# Fitting a minibinder to an ASCH domain protein

The target is an ASCH domain-containing protein from Veillonella, and the sequence here may be just one domain of it. The binding site is mostly loops, with some strand and a little helix. The binder is a 66-residue miniprotein with four strands and a helix.

Target sequence: MRALALWPIYATAVAVGDKKIEYRTWKTPYRGDILICATAKNQGKDLPRSMAICIVELYDIKPNKREAGLYDWHLRNVRLIEPFETKCKLNLYNLDCEPKIVDIHDADDIADYWESLGIIDLSDYREE

Starting binder: MEVEVQLSNGNMVKADVDENGNVEIKKLYRPDPKSDEFIEIPLSDLSEEERKEAEEGARKLYKVTQ

None of these binders has been made or tested, so all structures and outcomes are computed predictions. Each mutant carries edits to the binder and is compared with the reference, the best design up to that point.

## The first strands and the helix

What happens with arginine in place of Glu2 and valine in place of Glu4, both on the first strand?

Result: The mutant ranks lower. In the starting binder, Glu2 rests against the target's Trp7, while Glu4 forms a salt bridge with its Arg24 and touches Leu90. The mutant cannot be placed reliably on the target. Removing negative charge near an arginine may hurt, but the effects of the two edits cannot be separated.

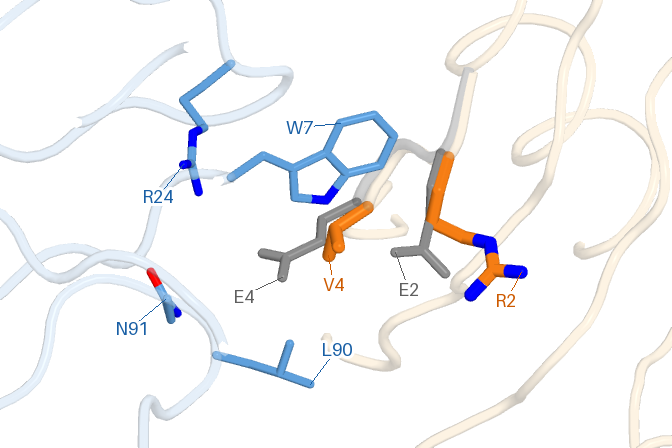
Arginine in place of Glu2 and valine in place of Glu4 near the target's Trp7, Arg24 and Leu90, with old side chains gray, new ones orange and target residues blue. Here and below, any dashes link polar atoms that lie close in one sampled model; the text counts only contacts that most of the models share.

How does glycine fare in place of Lys14, on the second strand?

Result: The rank is about the same. Lysine only grazes the target's Leu90, and glycine makes no lasting contact, so this side chain seems to contribute little. The starting binder remains the reference.

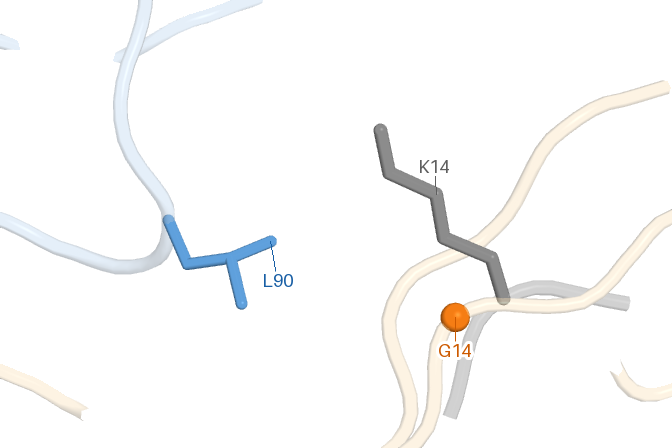
Glycine in place of Lys14, near the target's Leu90.

What about glutamine in place of Leu61, in the helix?

Result: This edit is computed to be unfavorable. Leucine nestles among the target's Tyr23, Arg24, Thr25 and Leu70, whereas glutamine yields no dependable model of the complex. A polar amide is probably a poor substitute for a compact hydrocarbon in such close quarters.

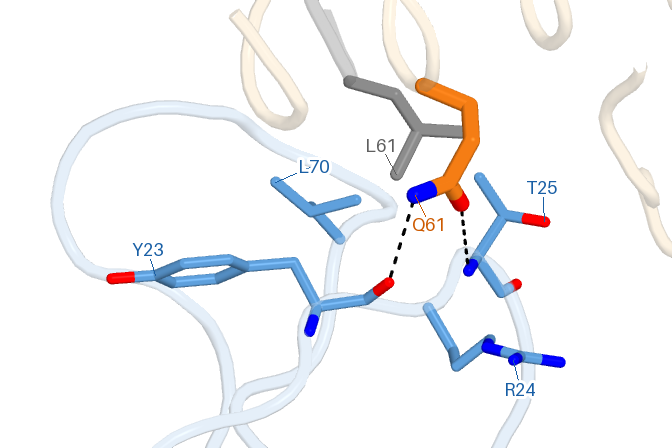
Glutamine in place of Leu61, with the target's Tyr23, Arg24, Thr25 and Leu70.

And lysine in place of Gln6, on the first strand?

Result: A predicted gain, and this mutant becomes the reference. Like glutamine, lysine lies against the target's Trp26 and hydrogen-bonds through its backbone to Thr25. It also adds a hydrogen bond to the target's Asn91. Its long carbon chain can cover an aromatic ring while the amine reaches a polar partner, which may contribute to the gain.

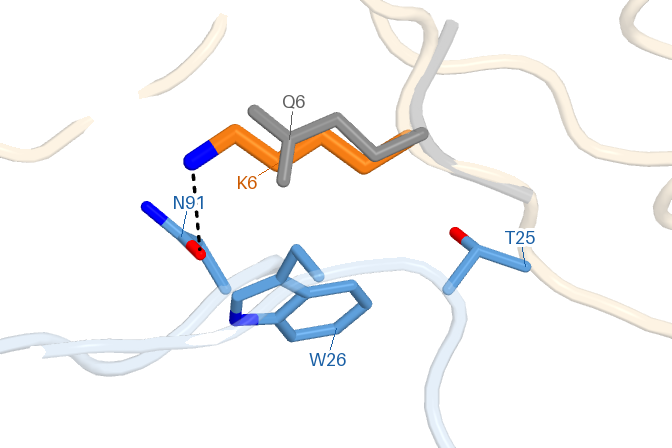
Lysine in place of Gln6, with the target's Thr25, Trp26 and Asn91.

## The binder's loop and other contact points

What does phenylalanine do in place of Asp36, in a binder loop?

Result: It is inferior by the score. Aspartate touches the target's Tyr93 and hydrogen-bonds to the backbone of Asn94. Phenylalanine's ring cannot accept that bond and finds no stable contact of its own. The binder's Lys6 also loses its bond to the target's Asn91.

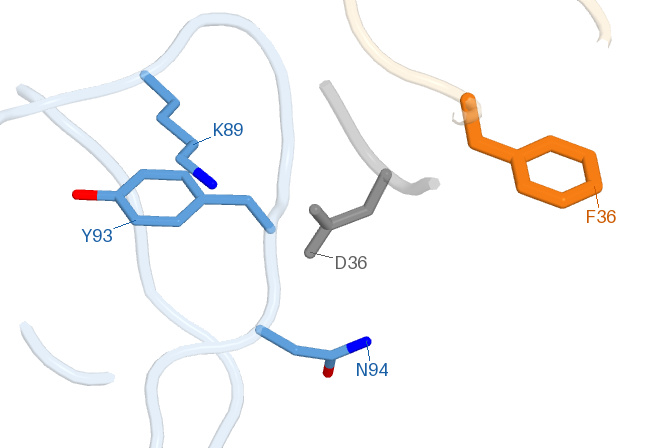
Phenylalanine in place of Asp36, near the target's Lys89, Tyr93 and Asn94.

How does the binder fare with asparagine in place of both Asp36 in the loop and Lys60 in the helix?

Result: The predicted loss is large. In the reference, Asp36 bonds to the target's backbone at Asn94, and Lys60 does so at Ala68 while lying along Glu67 and Leu70. The mutant has no trustworthy binding pose. Two separate anchors change at once, so either or both could be responsible.

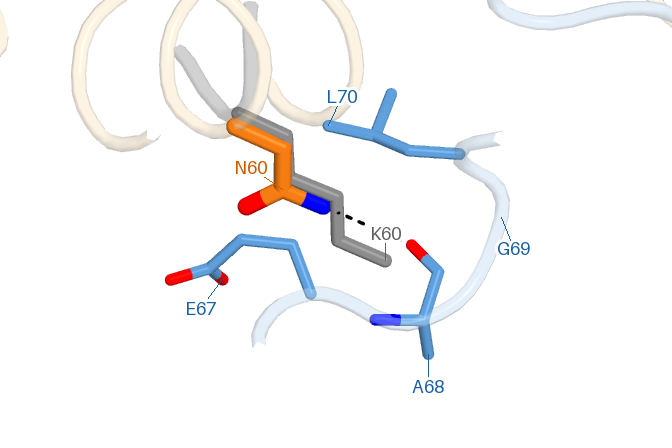
Asparagine in place of Lys60, near the target's Glu67, Ala68, Gly69 and Leu70.

What changes with methionine in place of Phe38, on the fourth strand?

Result: The ranking hardly moves, and the reference stays. Phenylalanine meets the target's Leu90 and Asn91. Methionine keeps only Leu90, and the bond from the binder's Lys6 to Asn91 disappears. A flexible hydrophobic chain on Leu90 appears to be enough here.

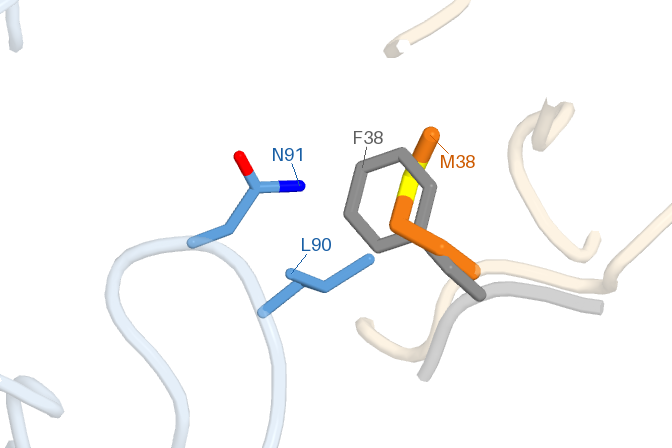
Methionine in place of Phe38, with the target's Leu90 and Asn91.

What follows from aspartate in place of Glu37 in the loop, together with isoleucine in place of Thr65 in the helix?

Result: The pair ranks higher, and both edits enter the reference. Aspartate preserves glutamate's packing and salt bridge with the target's Lys89 on a shorter side chain. Thr65 sat against the target's Tyr10, while isoleucine only brushes Tyr10 and Tyr23.

Elsewhere, the binder's Val5 settles onto the target's Thr25, and the binder's Lys63 stops packing against the target's Glu67 but keeps their salt bridge. These shifts offer no clear explanation, and neither edit can take the credit alone.

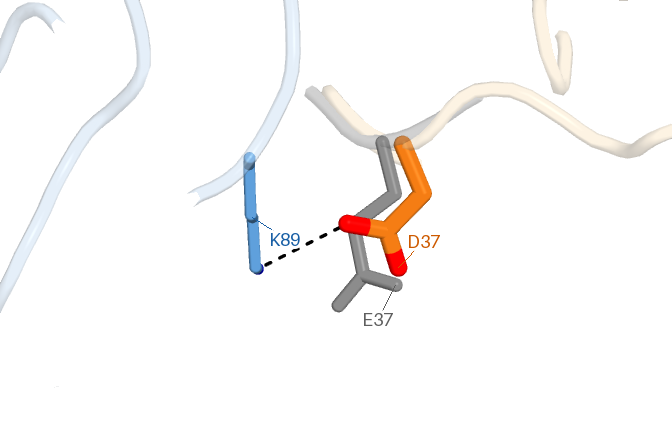
Aspartate in place of Glu37, beside the target's Lys89.

How does leucine do in place of Asp36 in the loop?

Result: It ranks below the reference. By now Asp36 has a salt bridge to the target's Lys89 as well as its contacts with Tyr93 and the Asn94 backbone. Leucine merely skims the target's Arg2, Asn91, Leu92 and Asn94. The binder's Glu4 regains a salt bridge with the target's Arg24, without making up the difference. As with phenylalanine, a nonpolar group seems unable to do the carboxylate's job.

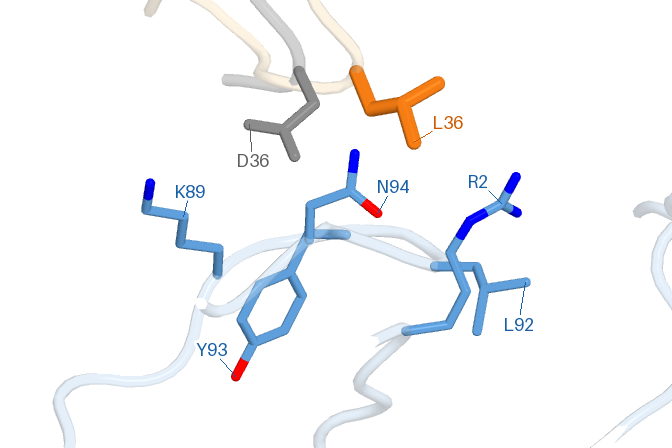
Leucine in place of Asp36, with the target's Arg2, Lys89, Leu92, Tyr93 and Asn94.

## The helix and the face of the sheet

What about valine in place of Glu4 on the first strand, with phenylalanine in place of Leu61 in the helix?

Result: This mutant is far inferior by the score. The reference has Glu4 on the target's Leu90 and Leu61 among its Tyr23, Arg24, Thr25 and Leu70. After the edits, no convincing pose emerges. An aromatic ring might crowd leucine's space, but the valine could matter too.

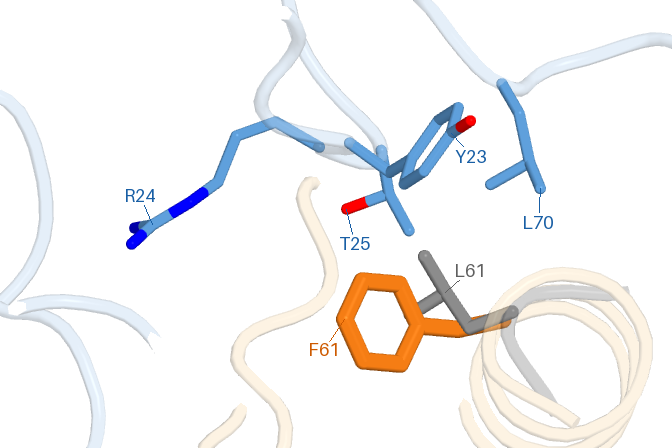
Phenylalanine in place of Leu61, near the target's Tyr23, Arg24, Thr25 and Leu70.

What is the effect of glutamate in place of Lys63, in the helix?

Result: It is computed to be strongly unfavorable. Lysine's salt bridge with the target's Glu67 is gone. What appears instead is a backbone hydrogen bond to the target's Arg66, plus contact between the binder's Met12 and the target's Asn91. The likely problem is that an attractive charge pair has become two neighboring acids.

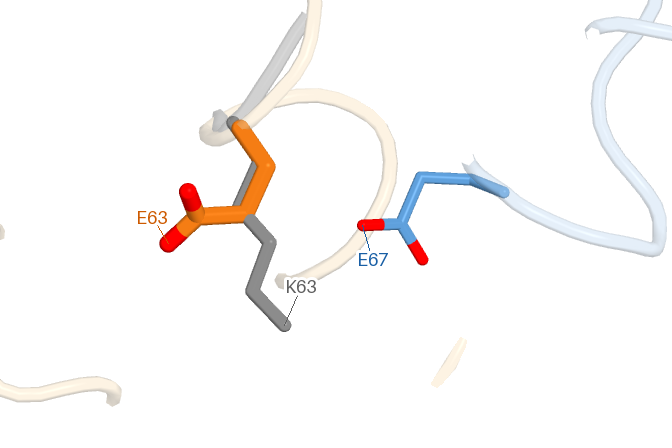
Glutamate in place of Lys63, beside the target's Glu67.

How does arginine compare in place of Lys6, on the first strand?

Result: Arginine ranks lower. It keeps lysine's contacts with the target's Thr25, Trp26 and Asn91, although the binder's neighboring Val5 slips off Thr25. The contacts at position 6 do not explain the loss, though the broader tip may fit less comfortably. Charge and a bond to Asn91 are evidently not the whole story.

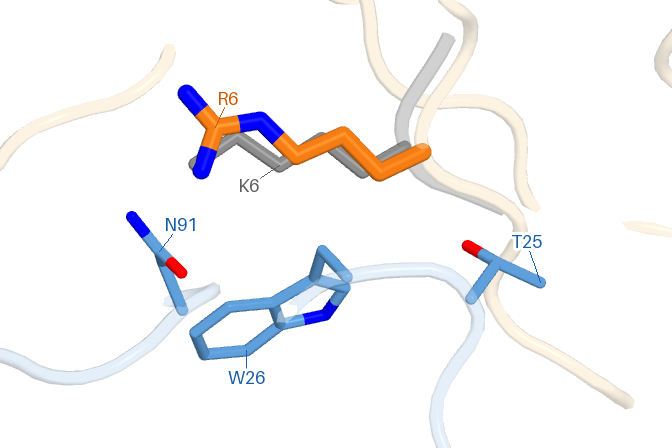
Arginine in place of Lys6, with the target's Thr25, Trp26 and Asn91.

And phenylalanine in place of Met12, on the second strand?

Result: The mutant is superior by the score and takes over as the reference. Methionine reaches only the target's Leu90, while phenylalanine spans Trp26, Leu90 and Asn91. The broad, rigid ring probably fills this patch more completely. Farther away, the binder's Glu2 gains a salt bridge with the target's Lys41, and the binder's Asp36 lifts away from the target's Tyr93.

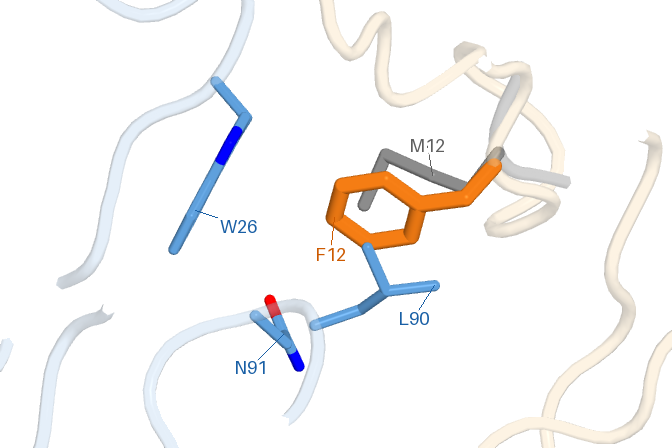
Phenylalanine in place of Met12, with the target's Trp26, Leu90 and Asn91.

What does isoleucine do in place of Lys60, in the helix?

Result: It brings a large predicted loss. Isoleucine still touches the target's Glu67 and Leu70, but gives up both the packing and the hydrogen bond at Ala68. The target's Lys41, Thr25 and Tyr23 also lose contact with the binder's Glu2, Val5 and Leu61, respectively. Lysine's reach to a backbone carbonyl may help seat the whole binder, a job the shorter asparagine would also struggle with.

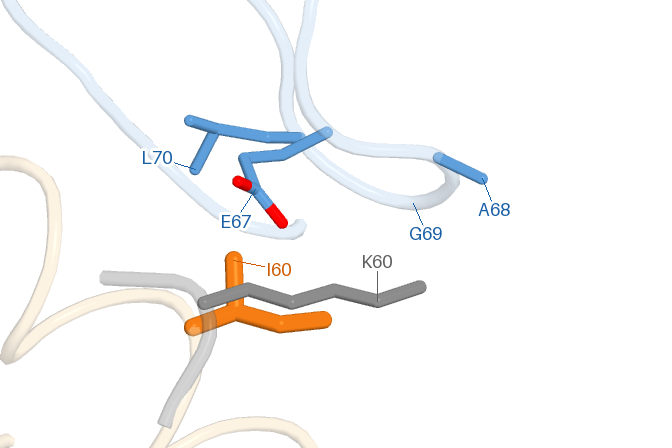
Isoleucine in place of Lys60, with the target's Glu67, Ala68, Gly69 and Leu70.

## Around the target's Lys89, Leu90 and Thr25

What happens with tryptophan in place of Tyr29, on the third strand?

Result: There is no clear change, so tyrosine stays. Both rings rest on the target's Leu90, and the larger one finds no new partner. The binder's Asp37 loses its packing against the target's Lys89, apparently at little cost.

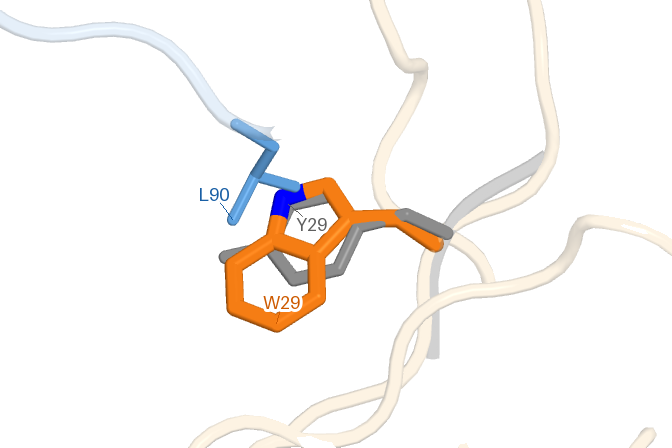
Tryptophan in place of Tyr29, beside the target's Leu90.

What about lysine in place of Asp36 in the loop, plus methionine in place of Leu61 in the helix?

Result: The combination is computed to be unfavorable. Lys36 has no persistent contact, giving up the target's Lys89 and Asn94, while methionine retains all of leucine's partners. The salt bridge from the binder's Glu2 to the target's Lys41 also goes. Charge reversal near Lys89 is the more obvious suspect, but the mutant does not isolate it.

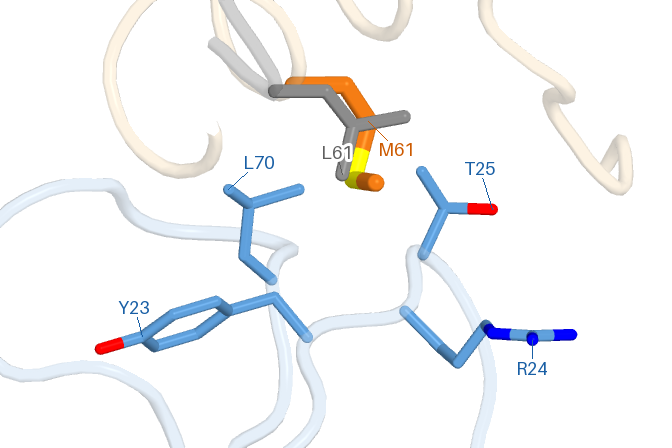
Methionine in place of Leu61, with the target's Tyr23, Arg24, Thr25 and Leu70.

How does proline fare in place of Phe38, on the fourth strand?

Result: It ranks far lower. Proline keeps the target's Leu90 and loses Asn91. The binder's Glu2, Lys6 and Phe12 also lose their links to the target's Lys41, Asn91 and Trp26, respectively. Methionine gave up Asn91 with little effect, so the likelier cause is the backbone: proline lacks an amide hydrogen and can distort a strand.

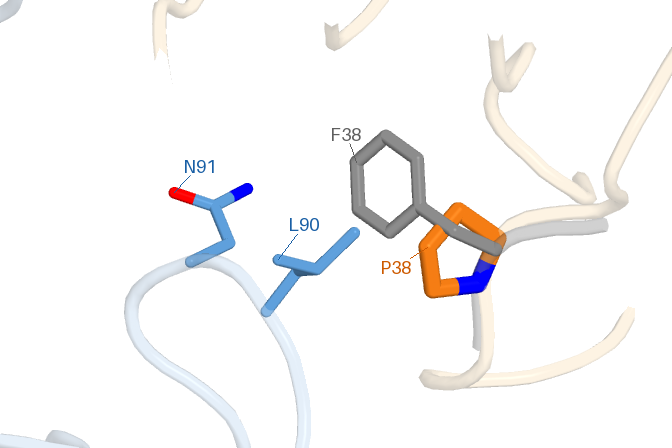
Proline in place of Phe38, with the target's Leu90 and Asn91.

What comes of histidine in place of Asp37, in the loop?

Result: A predicted loss. Histidine still lies against the target's Lys89, but a hydrogen bond replaces the salt bridge. A mostly neutral ring probably complements lysine less well than either acid seen here.

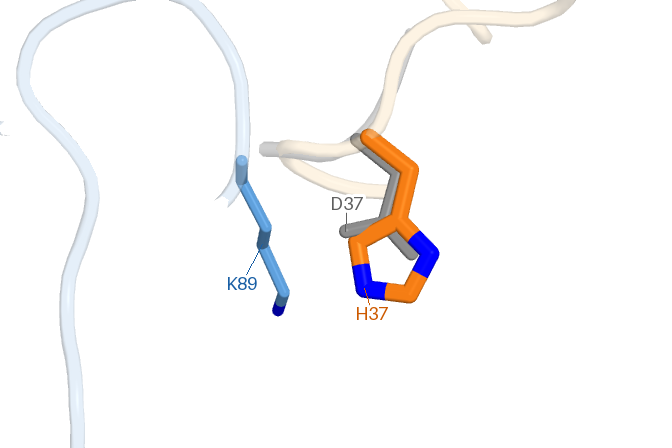
Histidine in place of Asp37, beside the target's Lys89.

And threonine in place of Val5 on the first strand, with phenylalanine in place of Leu61 in the helix?

Result: The mutant falls far below the reference. Threonine has only a glancing contact with the target's Thr25, where valine was seated. Phenylalanine keeps the target's Tyr23, Thr25 and Leu70 but misses Arg24.

The binder's Glu4 gains a backbone hydrogen bond to Thr25 and its Val64 meets the target's Asn64, while the binder's Glu2 loses the target's Lys41. This suggests a shifted fit. Both mutants containing Phe61 rank far lower, though each carries a second edit.

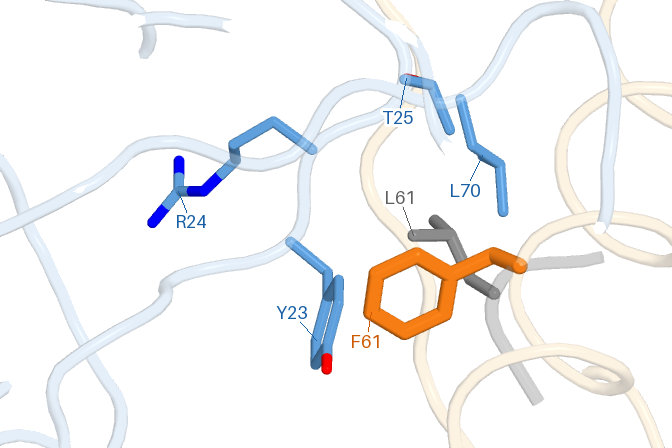
Phenylalanine in place of Leu61, with the target's Tyr23, Arg24, Thr25 and Leu70.

## What this target wants from a binder

The best design carries lysine in place of Gln6, phenylalanine in place of Met12, aspartate in place of Glu37 and isoleucine in place of Thr65. It ranks far above the starting binder, and its interface is predicted with confidence.

Final binder: MEVEVKLSNGNFVKADVDENGNVEIKKLYRPDPKSDDFIEIPLSDLSEEERKEAEEGARKLYKVIQ

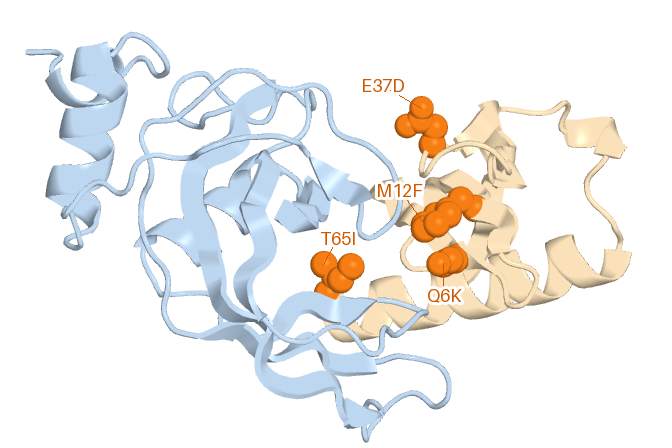
The final complex, with the target pale blue, the binder pale orange and the side chains that differ from the start as orange spheres.

On the binder's sheet, the predictions favor hydrophobic cover for the target's Leu90 from Phe12, Tyr29 and Phe38. Phenylalanine outranks methionine at position 12, where it also reaches the target's Trp26. Tryptophan at 29 and methionine at 38 are tolerated, and Lys14 looks dispensable. At position 6, lysine is preferred over both glutamine and arginine.

In the binder's loop, the predictions favor acids at 36 and 37 facing the target's Lys89, with Asp36 also bonding to the Asn94 backbone. In the helix, they favor Lys60 reaching the target's Ala68 backbone and Lys63 pairing with its Glu67. Between them, the compact, nonpolar Leu61 joins Val64 against the target's Tyr23 and Leu70.

The computed losses argue against nonpolar side chains at binder positions 36 and 60, histidine at 37, proline at 38, glutamine at 61 and an acid at 63. Phenylalanine at 61 and removal of the acids at 2 and 4 also look risky, though that evidence comes only from paired edits.